Student: The target is a bacterial ATP-dependent zinc protease, possibly just one domain of it: MQATNLPLIGWRETLSLPDLGIPQIKVKIDTGAATSSIHAYDVQIFERAGKEIVRFEIHPIQHSKAEAKQVEIELLEHRLVRSSTGHATDRPVICTMAEIGGFRWPIELTLASRDSMGFRMLLGRQALRDHFWVDSAGSFLLSHPPKIRRKKKKKKRPRHPDGGSS

The starting design is a 76-residue minibinder: MSEAAKEIFKEIKELAKDVISASSSSKNAAEALAWYAKYFENNPIKIARLLKVVYKDLGKDTSKLDEIEEQIKKLQ

This is the structural model for those sequences.
């Protein structure tokens, strides 16, 4: 038995990003990625008082702008990422606090231009190391499933049974 | 590594130790900082910015880390 047993984290969880004002976001646990990433919209980088600032919007609810959050935070670095077609794209990186299951720690987080297979966020090896063991069969082991609010829809009328007589 | 860069890195390590010693509530943060310092391969500006995030979370003053960041910029 280890003196410090690491908690199990599932292949997907929800976590909070308190410095970004995001109380819950669904995340894929991705041991194939070195660095964590999050899908960000309208990314702008500018200088303020001698520091590089990145401004962006995060949409924590899948397929929705509900609870969208505008964020300004100090840029950690620029990272050039080469695509399969050979084009290099700039990807901003930030440092921010993450919290799941009572664990609160800083992570490096890259700003991606699109979702990763239905996930706004991936949690990579840098964020996982020395904090969690990964259970590839588990879900939401340290968290609760995403809040799923019922969509407001017009009421559907039931179909009438066919009348079979002349 | 330059003599000035070695002194900055030593100062960063001391500030990281302050996090470890300051609060049980920061235990996971201190462990993550130690990991990031090792993984970042002597990139002091990244370590300093990560420490600022932790210091802000703990409600600690970040002015020393801002000074360190300016010192790093002057060496580049």

How does it sit?

Tutor: All structures and binding effects here are computed, not observed. The binder's second helix lies against the target's Phe103, Trp105, Pro106 and Gln126. Its third crosses strands bearing the target's Glu74, Leu76, Glu77, Cys95 and Met97, and its fourth reaches the target's Lys51. This is our first baseline, the best design so far, on which each mutant is built and against which it is judged.

Student: In the binder, Lys46 rests on the target's Leu76 and Glu77 and forms salt bridges with Glu77 and Glu108. What does K46N do?

Tutor: It is predicted to bind far more weakly, with no reliable placement on the target. Short, neutral asparagine probably cannot replace lysine's reach and charge between two acids.

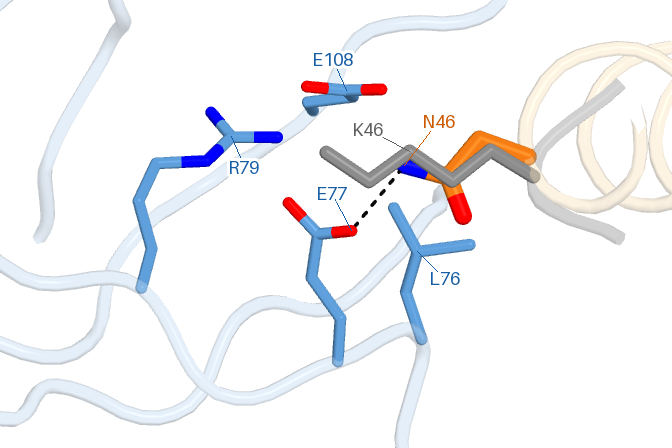
K46N near the target's Leu76, Glu77 and Glu108, with the old side chain gray, the new one orange and target residues blue. Here and below, any dashes link polar atoms that lie close in one sampled model; only those that persist from model to model count as bonds in the text.

Student: Ala32 touches the target's Trp105 and Pro106. What about A32L?

Tutor: The modelled interaction is about unchanged, so the baseline stays. Leucine finds no lasting partner and the binder shifts. New contacts, including binder Tyr39 hydrogen-bonding to target Glu108, may compensate.

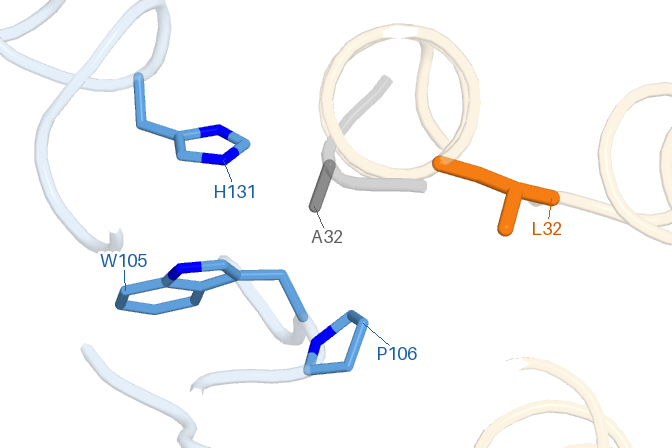
A32L beside the target's Trp105, Pro106 and His131.

Student: Next come W35Y, F40M and E69Y. Trp35 lies on the target's Gln126 and Arg129, Phe40 grazes its Glu108, and Glu69 sits near its like-charged Glu74.

Tutor: This mutant is predicted to bind more weakly. Tyr35 moves to the target's His131, while Met40 and Tyr69 make no steady contact. Losing tryptophan's broad ring may matter, but the three edits cannot be separated.

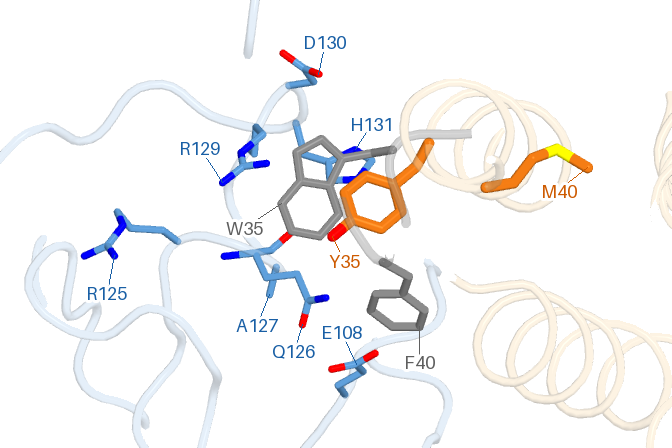
W35Y and F40M with the target's Glu108, Gln126, Arg129 and His131.

Student: And K46V, R49H and D66P? Lys46 pairs with the target's Glu77 and Glu108, Arg49 with its Glu74 and nearby backbone, and Asp66 with its Lys51.

Tutor: The mutant is far less likely to bind, by the model, and has no dependable pose. All three salt-bridging side chains go at once, and proline may also disturb the fourth helix.

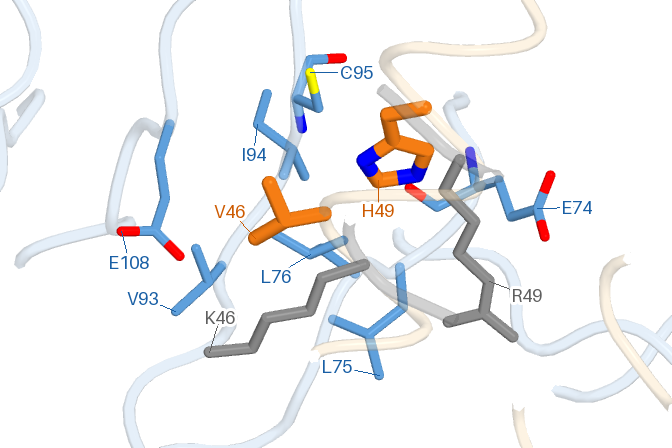
R49H and K46V laid onto the baseline's pose, near the target's Glu74, Leu76 and Glu108.

Student: What of A29I with D57Y? Ala29 skims target residues 104 to 106. Asp57 touches the target's Met97 and bridges to Arg104, close to its acidic Asp19.

Tutor: The pair is predicted to bind more tightly and becomes the baseline. Ile29 meets the target's Met97 and Arg104. Tyr57 covers those two plus Pro18 and Glu99, hydrogen-bonding to the latter. Broader packing and less repulsion plausibly outweigh lost salt bridges, including that from binder Lys46 to target Glu108.

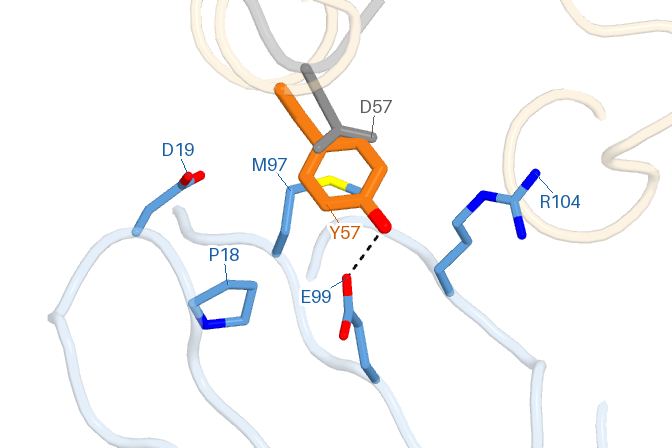
D57Y among the target's Pro18, Asp19, Met97, Glu99 and Arg104.

Student: Leu50 nestles against the target's Cys95 and Pro106. How does L50W fare?

Tutor: The modelled interaction gets weaker. Tryptophan keeps Cys95 but trades Pro106 for Glu108, and the binder's Tyr36 loses its hold on Glu108. The ring seems too bulky here.

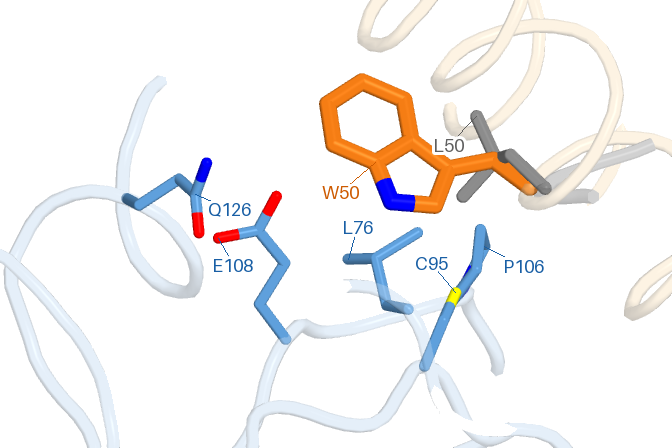
L50W with the target's Cys95, Pro106 and Glu108.

Student: Arg49 bridges to the target's Glu74 and hydrogen-bonds to its Leu76 backbone. What happens with R49K?

Tutor: It is predicted to be helpful and is carried forward. Lysine keeps both interactions and adds a bond to the target's Leu75 backbone, while binder Tyr36 gains one to target Gln126. The compact charged tip may suit this strand edge.

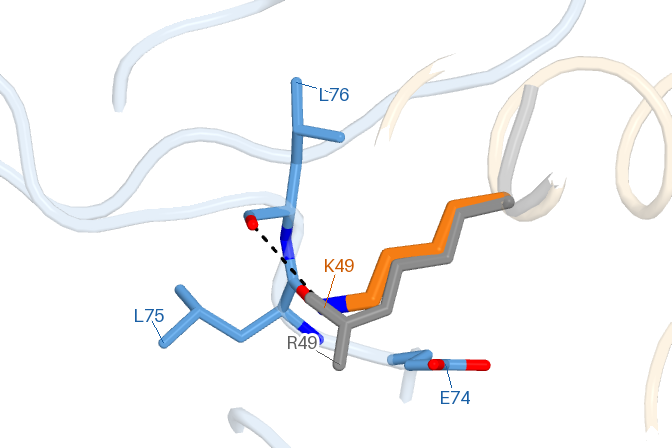
R49K beside the target's Glu74, Leu75 and Leu76.

Student: Asn28 touches the target's Phe103 and hydrogen-bonds to its His131. What about N28D?

Tutor: It is predicted to be harmful. Aspartate swaps His131 for a salt bridge and backbone bond with the target's Arg104, while binder Tyr36 loses bonds to target Glu108 and Gln126. In this setting, the new pairing may pull the helix out of position.

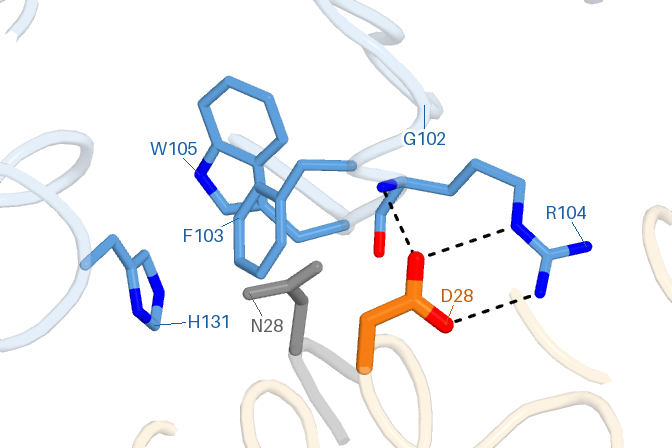
N28D with the target's Phe103, Arg104 and His131.

Student: And A32V, where alanine meets the target's Trp105 and Pro106?

Tutor: The modelled interaction gets weaker. Valine keeps both partners, but binder Tyr36 loses target Ile107 and the Glu108 backbone. Size alone cannot explain this, given leucine's result. Perhaps valine's branching near the backbone fits the helix poorly.

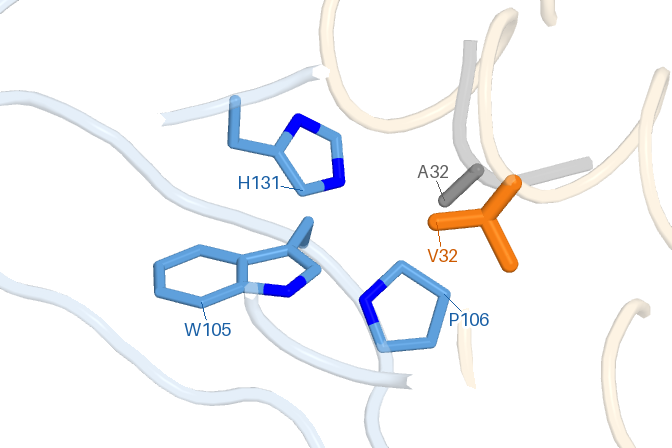
A32V against the target's Trp105 and Pro106.

Student: Now S26P, Y39K and E69Q. Ser26 has no steady partner, Tyr39 bonds to the target's Gln126, and Glu69 bridges to its Lys51 but lies near its Glu74.

Tutor: Together they are predicted to bind more tightly, giving a new baseline. Lys39 keeps the Gln126 bond and bridges to the target's Glu108, despite its nearby Arg79. Gln69 hydrogen-bonds to Glu74, and Pro26 makes no steady contact. Better charge matching is a plausible cause, though no edit is isolated.

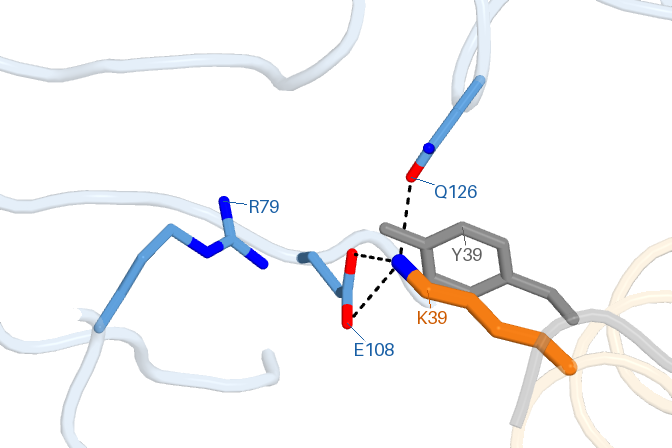
Y39K among the target's Arg79, Glu108 and Gln126.

Student: Glu31 brushes the target's Asp130 and His131, and Val54 sits on its Pro106. What do E31K and V54K do?

Tutor: The mutant is far less likely to bind, by the model, and no convincing pose emerges. A charge on the nonpolar patch at Pro106 could be costly, but this pair cannot assign the blame.

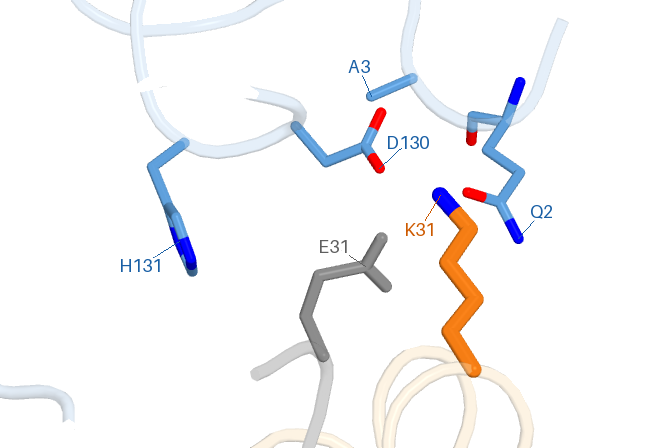
E31K laid onto the baseline's pose, near the target's Asp130 and His131.

Student: What about S23V and A32S? Ser23 is in a loop without a steady partner, and Ala32 lies on the target's Trp105 and Pro106.

Tutor: They are predicted to be harmless, but bring no gain and are not kept. Val23 grazes the target's Arg104. Ser32 keeps Pro106 and bonds to the target's His131, perhaps offsetting the loss of Trp105.

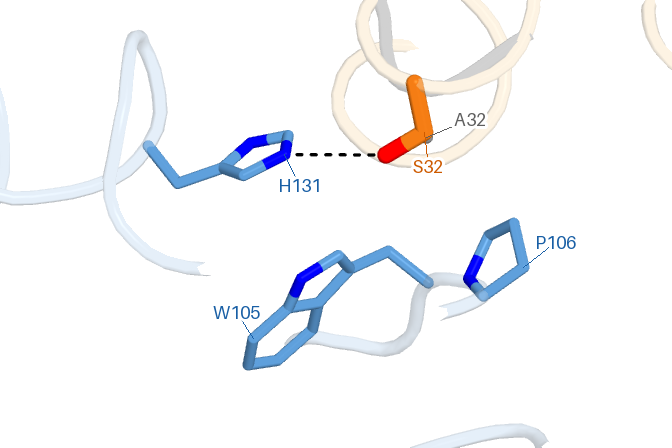
A32S with the target's Trp105, Pro106 and His131.

Student: Consider K39L, D66F and Q69E. On the target, Lys39 engages Glu108 and Gln126, Asp66 pairs with Lys51, and Gln69 bonds to Glu74.

Tutor: The modelled interaction gets much weaker. Leu39 hardly reaches Gln126, Phe66 merely leans on Lys51, and Glu69 puts acid beside acid. Two lost salt bridges and renewed repulsion probably add up.

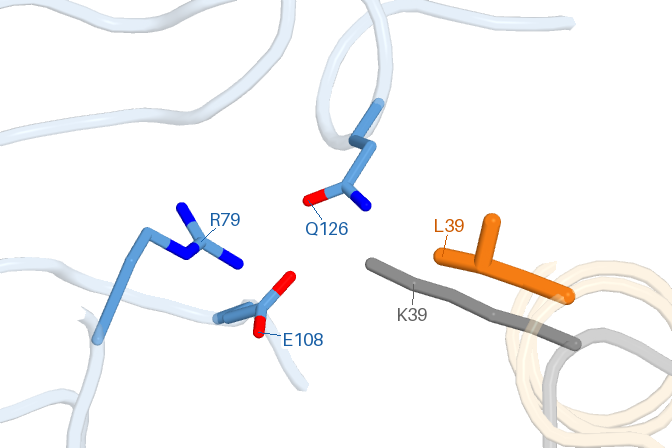
K39L near the target's Arg79, Glu108 and Gln126.

Student: And N28M, E31N and V53Q? Asn28 contacts the target's Phe103 and His131, Glu31 skims its Asp130 and His131, and Val53 covers its Cys95, Thr96 and Met97.

Tutor: This mutant is predicted to bind more weakly. Met28 touches more target aromatics but loses the His131 hydrogen bond, and Asn31 meets target Met1. Gln53 leaves Thr96 and Met97 for target Ile73. That lost packing may contribute.

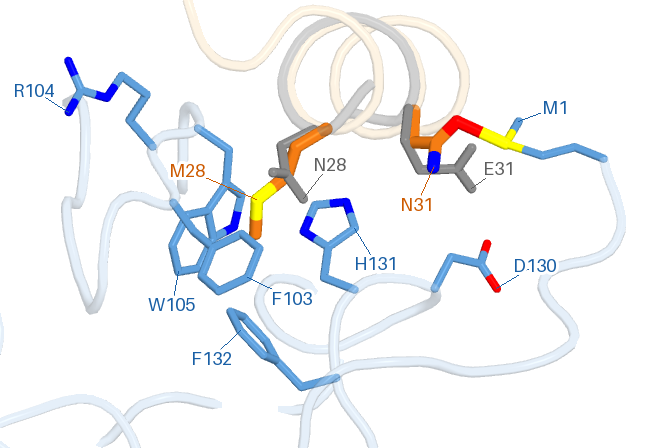
N28M and E31N with the target's Met1, Phe103, Trp105, His131 and Phe132.

Student: What about N28D with F40Y? Asn28 bonds to the target's His131, and Phe40 lightly touches its Leu76 and Glu108.

Tutor: Predicted binding is about the same, and the baseline stands. This time Asp28 keeps His131, and Tyr40 hydrogen-bonds to Glu108. Aspartate's effect seems to depend on its surroundings, or tyrosine may offset its cost.

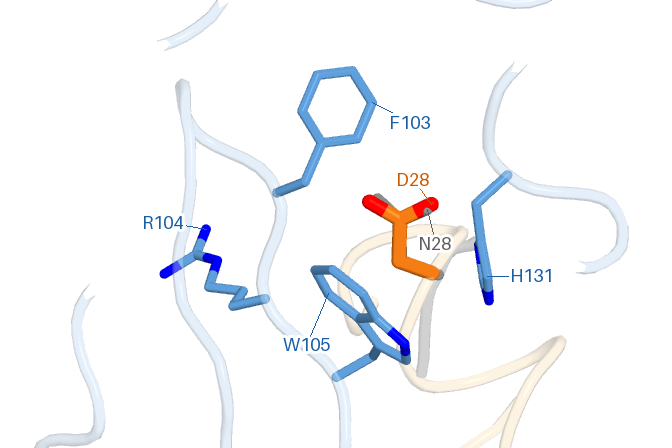
N28D near the target's Phe103, Arg104 and His131.

Student: Ala5 and Ile12, in the first helix, have no steady target contact. What do A5L and I12L do?

Tutor: They are predicted to be helpful, and both join the baseline. Neither leucine contacts the target steadily, so the interface offers no explanation. They might stabilize the binder's own fold.

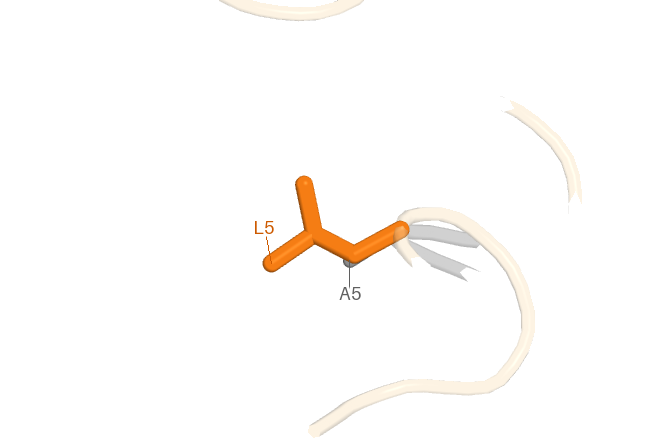
A5L, with no target residue close enough to be drawn.

Student: And V54K alone, replacing the valine on the target's Pro106?

Tutor: It is predicted to bind far more weakly. Lysine still touches Pro106, but binder Asn28 loses target Phe103 and His131. A long, charged side chain probably unsettles this snug patch, which could also account for the result alongside E31K.

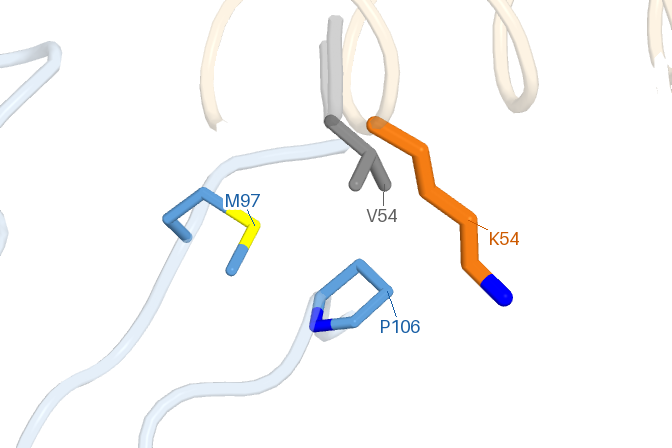
V54K beside the target's Met97 and Pro106.

Student: Which design comes out best overall?

Tutor: The one carrying A5L, I12L, S26P, A29I, Y39K, R49K, D57Y and E69Q. It has a confidently modelled interface and is predicted to bind far more tightly than the start.

Its sequence is: MSEALKEIFKELKELAKDVISASSSPKNIAEALAWYAKKFENNPIKIAKLLKVVYKYLGKDTSKLDEIQEQIKKLQ

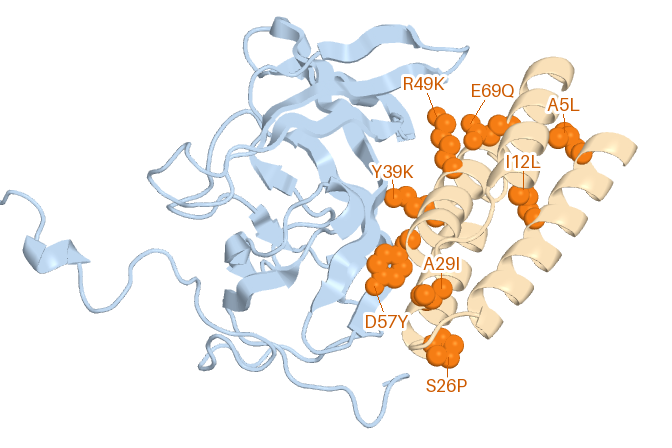
The final complex, with the target pale blue, the binder pale orange and side chains that differ from the start as orange spheres.

Student: So what does this target want from a binder?

Tutor: The predictions favor a nonpolar center with matched charges around it. Binder Leu50, Val53 and Val54 cover the target's Cys95, Met97 and Pro106, with Ala32 alongside. Aromatic rings extend the contact: binder Trp35 on target Gln126 and Arg129, Tyr36 on Pro106 and Glu108, and Tyr57 on Pro18, Met97, Glu99 and Arg104.

At the rim, they favor binder lysines at 39, 46 and 49, facing the target's Glu108, Glu77 and the strand edge by Glu74. Binder Asp66 complements target Lys51, and neutral amides at 28 and 69 hydrogen-bond to target His131 and Glu74.

They disfavor losing the binder's Lys46, or placing lysine at 54, tryptophan at 50 or valine at 32. Stripping several salt bridges together also fares badly. Preferences at 35, 39, 53, 57, 66 and 69 are less certain, because those positions only change alongside others.